# Designing a minibinder against a polymerase beta nucleotidyltransferase domain

The target is a bacterial polymerase beta nucleotidyltransferase domain-containing protein.

Target sequence: MSASSREILAELKALLAHRFGEEVQQVMLFGSQSQGTATEDFDYDILVVLQHEYDWRKEKQIINACYHLDLKYDILTDVKVISLNELHSPKGQQPYIVNALQKGMSV

Starting minibinder: MSSRAKKMELRLLRIARSIASNSNPSKKTINRYIRDAKKIIYVLEDENDPRLLSEARSLLRQLERMQ

All structures and binding outcomes described here were predicted computationally, not measured.

## Binder arginines and the target's aspartates

The first trial replaced K with R at position 28 and R with V at position 32, both in the binder's second helix. The calculation strongly disfavored the pair relative to the starting design. K28 had only grazed the target, whereas R32 had rested against target D41, F42 and L76 and formed a salt bridge with D43. Valine offers neither that reach nor that charge, a plausible cause, although the variant could not be placed reliably on the target.

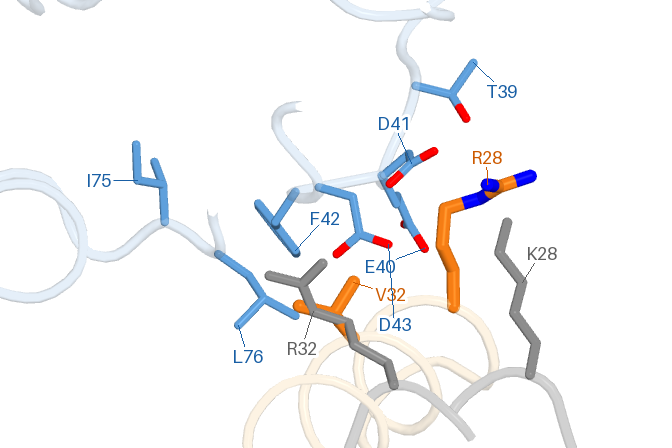
Positions 28 (K to R) and 32 (R to V) near target D41, F42, D43 and L76, with old side chains gray, new ones orange and target residues blue. The close-ups each come from a single predicted structure, whose polar contacts are dashed; the text follows the consensus of the predictions, so the two can differ.

Next came R to M at position 11, in the first helix, and D to E at position 46, in the second. These too were heavily disfavored. Binder R11 had paired with target D74 and hydrogen-bonded to the backbone of D70 and I75, which methionine cannot mimic. D46 had engaged target K60 and N64, and glutamate keeps its charge but reaches farther. With no dependable model, either replacement could have been responsible.

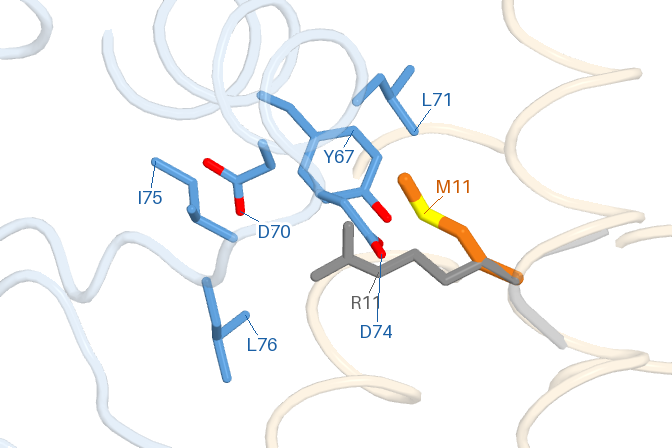
R to M at position 11, overlaid on the earlier pose near target D70, D74 and I75.

Combining R to E at position 32 with R to V at position 35 also left the design far behind the starting one in the calculation. Both arginines had formed salt bridges with D43, on a target strand. The placement became uncertain, perhaps because an acidic patch was now being offered a negative charge in place of its positive partners.

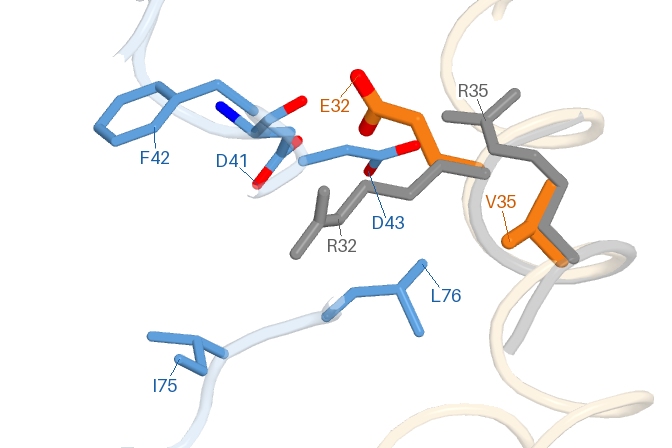
R to E at position 32 and R to V at position 35, superimposed on the earlier pose by target F42, D43 and L76.

## Position 42 and the target helix

A single replacement, Y to N at position 42 in the second helix, was favored by the calculation and became the running best. Tyrosine had lain against target K60 and I63. Asparagine kept the K60 contact, while binder R4 lost its hydrogen bond to the target's N64 backbone. Lost contacts do not explain a gain, though a small polar residue may fit more comfortably here than a bulky ring.

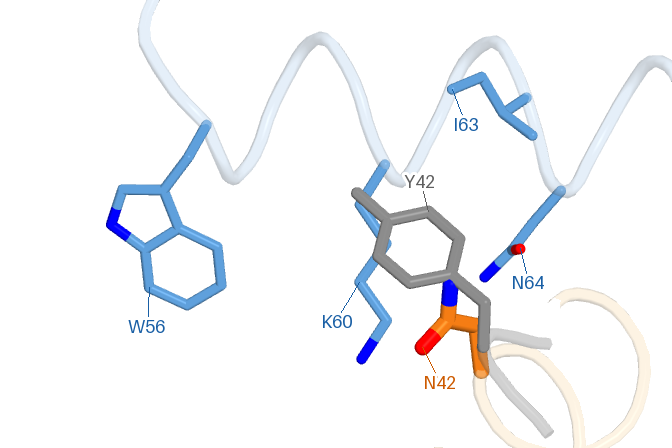
Y to N at position 42, beside target W56, K60, I63 and N64.

## Along the second helix and across to position 11

R to E at position 32, this time with I to V at position 40, was strongly disfavored against the new running best. Binder R32 had contacted target F42 and D43, and I40 had leaned on Y67. No trustworthy pose emerged. Repulsion between glutamate and D43 is a reasonable suspect, but the shorter valine may also have given up useful packing.

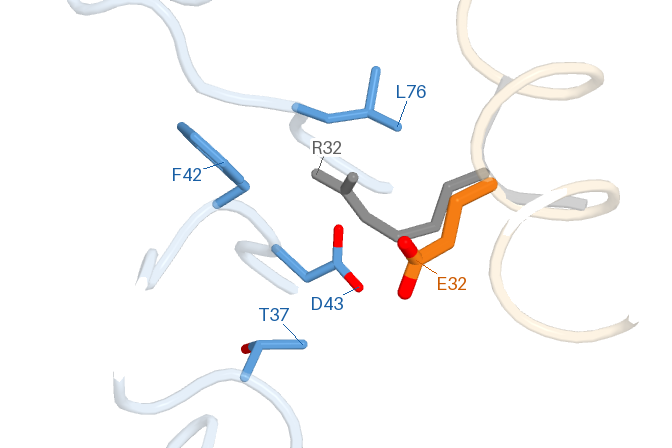
R to E at position 32, laid over the earlier pose near target F42, D43 and L76.

The calculation also came down heavily against K to R at position 28 with R to I at position 32. Binder K28 had no lasting contact to lose, so suspicion fell on R32 and its bridge to target D43. Isoleucine might suit the neighboring F42, but cannot pair with an acid. The binder's position was again unresolved.

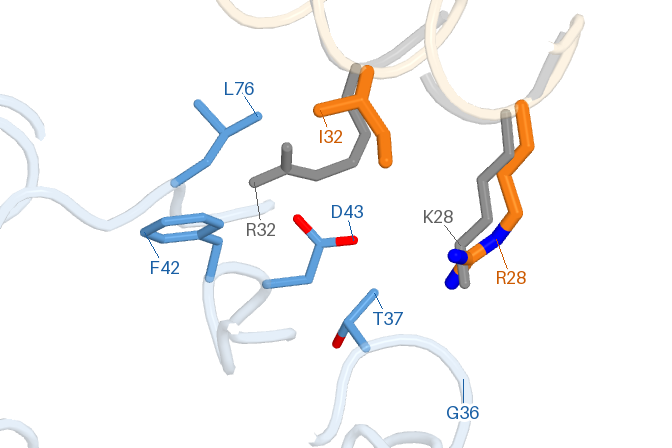
K to R at position 28 and R to I at position 32, overlaid on the earlier pose by target T37, F42 and D43.

D to S at position 36 and V to A at position 43 were together disfavored by a wide margin. Binder D36 had hydrogen-bonded to target Y67 and touched L76, while V43 had sat against N64 and Y67. Shortening both second-helix side chains may have left Y67 poorly supported, but the model was too uncertain to show it.

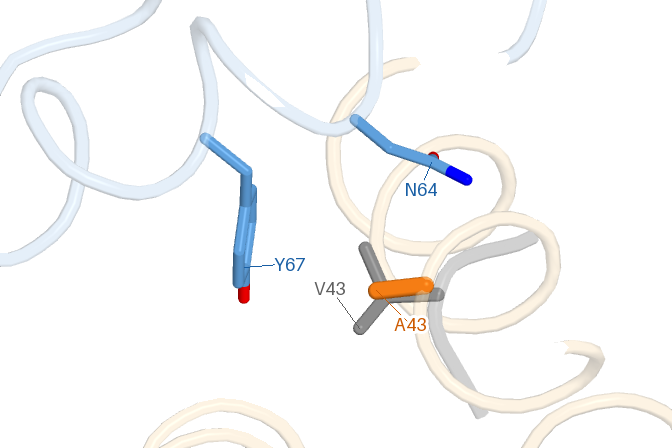
V to A at position 43, next to target N64 and Y67.

The following trial made R to Q at position 11 and R to M at position 35, and the calculation strongly disfavored it. Binder R11 had linked target Y67, D74 and the backbone of D70 and I75, while R35 had reached D43 and L76. Glutamine can donate hydrogen bonds, but neither newcomer can form a salt bridge, which may be why no reliable complex appeared.

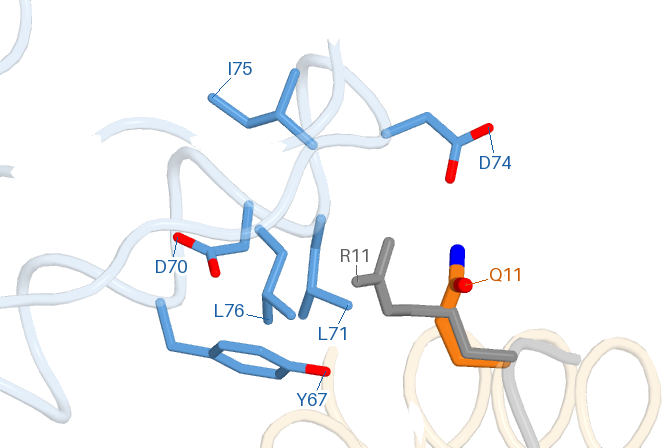
R to Q at position 11, superimposed on the earlier pose among target Y67, D70, D74 and I75.

## The target's D41 loop and the surface around Y67

K to R at position 28 with V to Y at position 43 was favored, and both replacements entered the running best. Binder R28 now hydrogen-bonded to the backbone of target D41 and lay against F42. Y43 kept valine's contacts with N64 and Y67 and extended to H68, adding a hydrogen bond. Elsewhere, binder R4 gained contact with H68, and R32 with D41. Longer reach at either position could have helped.

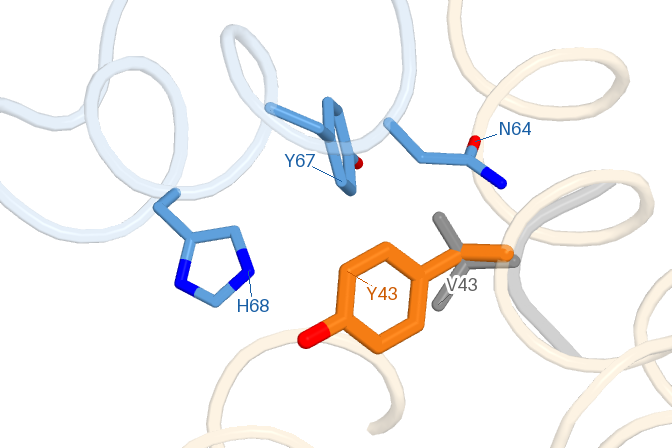
V to Y at position 43, alongside target N64, Y67 and H68.

Replacing R with N at position 28 and R with L at position 32 was strongly disfavored by the calculation. Binder N28 made no persistent contact, and L32 merely rested on target F42. The hydrogen bonds to the D41 backbone and the bridge to D43 were gone, suggesting that nonpolar contact alone served this acidic loop poorly.

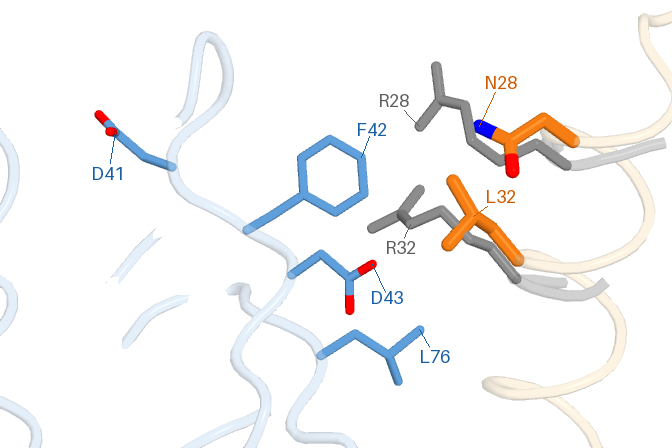
R to N at position 28 and R to L at position 32, facing target D41, F42, D43 and L76.

With R to V at position 11 and R to F at position 28, the design was again heavily disfavored. Valine could not reproduce binder R11's bonds to target Y67, D74 and I75. Phenylalanine might stack on F42, but its ring cannot hydrogen-bond to the D41 backbone as R28 had. The prediction settled on no convincing arrangement.

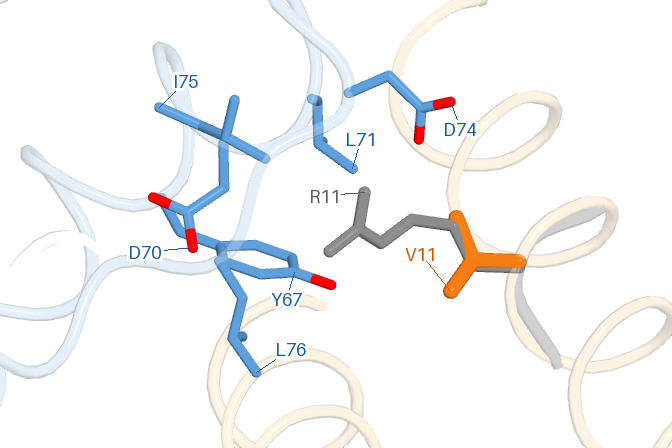
R to V at position 11, laid over the earlier pose near target Y67, D74 and I75.

R to A at position 11 plus Y to L at position 43 met the same strong disfavor. Alanine removed nearly all of the side chain that had reached target D74, and leucine lacks the hydrogen-bonding ability that binder Y43 had used with H68. The pose was unreliable, but losing R11 was becoming a recurring feature of such results.

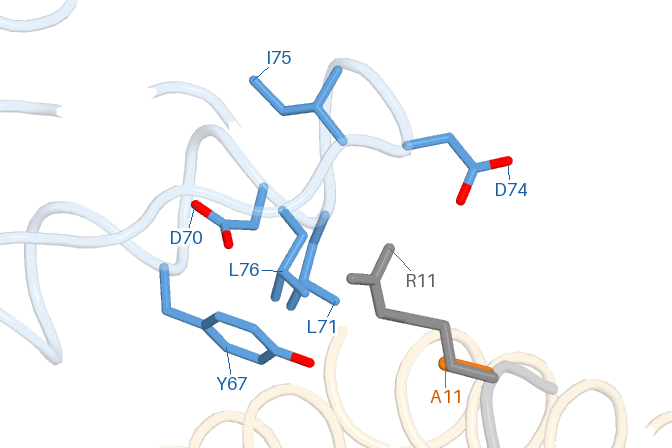
R to A at position 11, overlaid on the earlier pose by target Y67, D74 and I75.

## The target's strands and H68

On its own, R to L at position 35 was strongly disfavored by the calculation. In the running best, binder R35 had formed salt bridges with target D43 and D78, both on strands. Leucine cannot make these, and the variant had no well-defined position on the target.

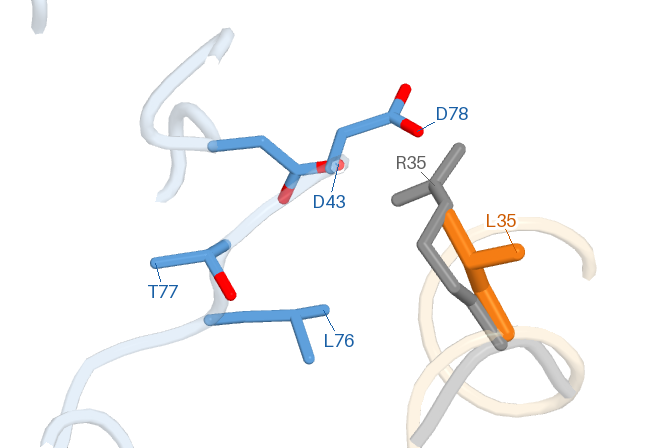
R to L at position 35, superimposed on the earlier pose near target D43, L76 and D78.

R to E at position 4, together with R to L at position 35, was favored and became the running best. In the first helix, E4 kept arginine's hydrogen bond to target H68 and its contact with L71. L35 traded salt bridges for packing against L76 and D78. Binder R32 shifted from L76 toward D43, while K39 gained contact with target I63, and N42 with K60.

Since the leucine alone had fared so badly, E4 made the difference in this background, though it was never tried separately. The contacts do not explain the reversal. One possibility is that glutamate eased repulsion within a first helix rich in positive charge.

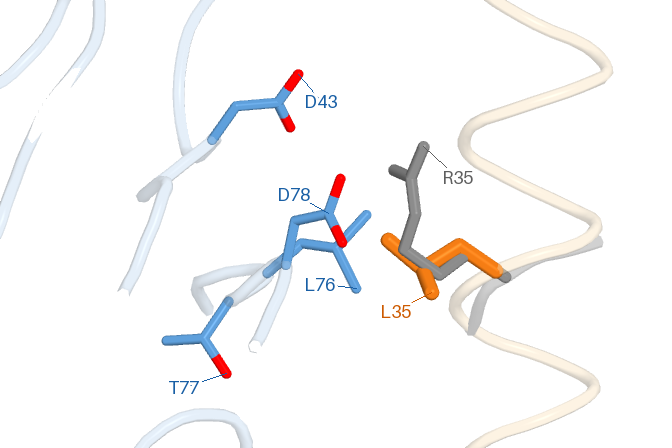
R to L at position 35, beside target D43, L76, T77 and D78.

Y to A at position 43 was neither favored nor disfavored, so the running best kept its tyrosine. Alanine only brushed target N64 and Y67 and lost H68, while binder E4 picked up packing against H68, and R32 against L76. The ring therefore seemed dispensable here. In hindsight, that hints that R28 mattered in the earlier gain and S36 in the earlier loss, although the backgrounds differed.

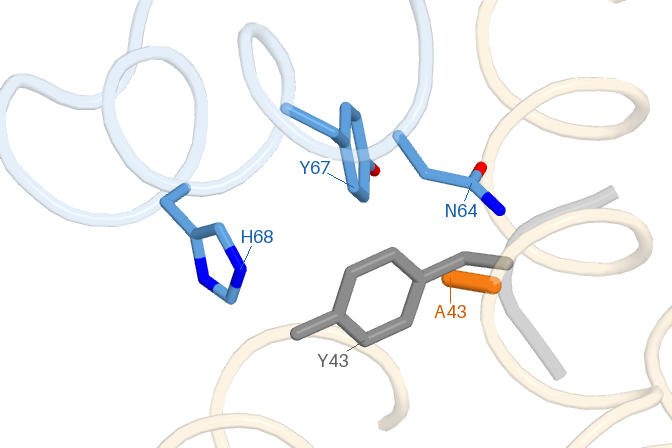
Y to A at position 43, near target N64, Y67 and H68.

## Around the target's D70 and D74

The calculation heavily disfavored R to Y at position 14 with L to K at position 35. Binder R14, in the first helix, had formed a salt bridge with target D74. The binder shifted, placing Y14 against N64, Y67 and L71 and leaving K35 without a stable partner. Binder E4, M8 and R11 lost contacts with H68, L71 and Y67, respectively. The tyrosine's new packing apparently could not compensate.

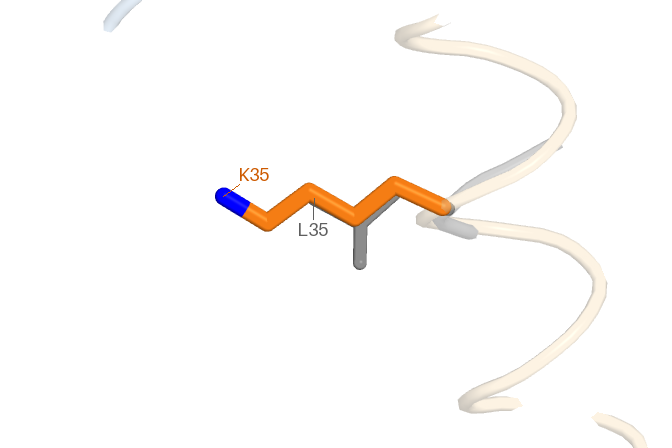
L to K at position 35, with the old binder laid onto the new pose and no target residue near enough to draw.

R to V at position 14 and K to N at position 39 were likewise disfavored by a large margin. Besides removing the bridge from R14 to target D74, this removed a well-connected second-helix lysine, which had lain along I63 and Y67, paired with D70 and hydrogen-bonded to T77. Asparagine is probably too short, as well as uncharged, to do that job. No credible pose resulted.

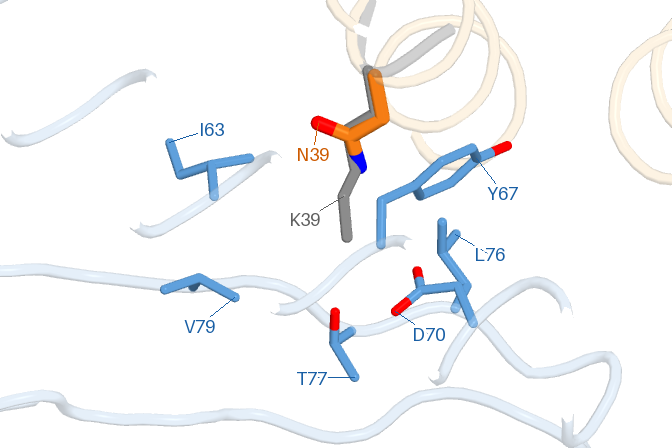
K to N at position 39, overlaid on the earlier pose among target I63, Y67, D70 and T77.

## The complete interface

The best design overall carried E4, R28, L35, N42 and Y43. The calculation favored it strongly over the start and modelled its interface with confidence.

Final minibinder: MSSEAKKMELRLLRIARSIASNSNPSKRTINRYILDAKKIINYLEDENDPRLLSEARSLLRQLERMQ

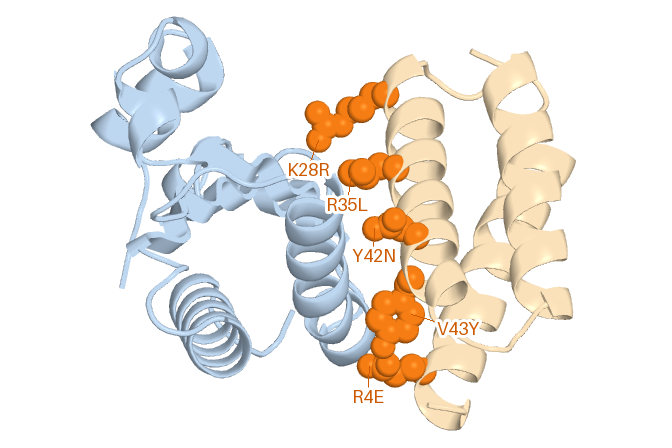
The final complex, with the target pale blue, the binder pale orange and side chains that differ from the start as orange spheres.

The predictions favor long, positively charged binder side chains facing the target's aspartates: R11 and R14 at D74, R32 at D43, and K39 at D70. Every variant that replaced one of these was strongly disfavored, although each also carried another replacement. Around target Y67 and L71, the favored design packs M8, I40 and the stem of K7, with D36 hydrogen-bonding to Y67. Its acidic E45 and D46 meet target K60.

At position 42, the predictions prefer small, polar asparagine to tyrosine. Position 43 tolerates either tyrosine or alanine. R28 may help at the D41 loop, though its contacts did not persist in the final model. Leucine at position 35, against target L76 and D78, is favored only in company with E4. Above all, the predictions argue against trading the charged anchors at 11, 14, 32 and 39 for neutral side chains, or pointing an acid at target D43.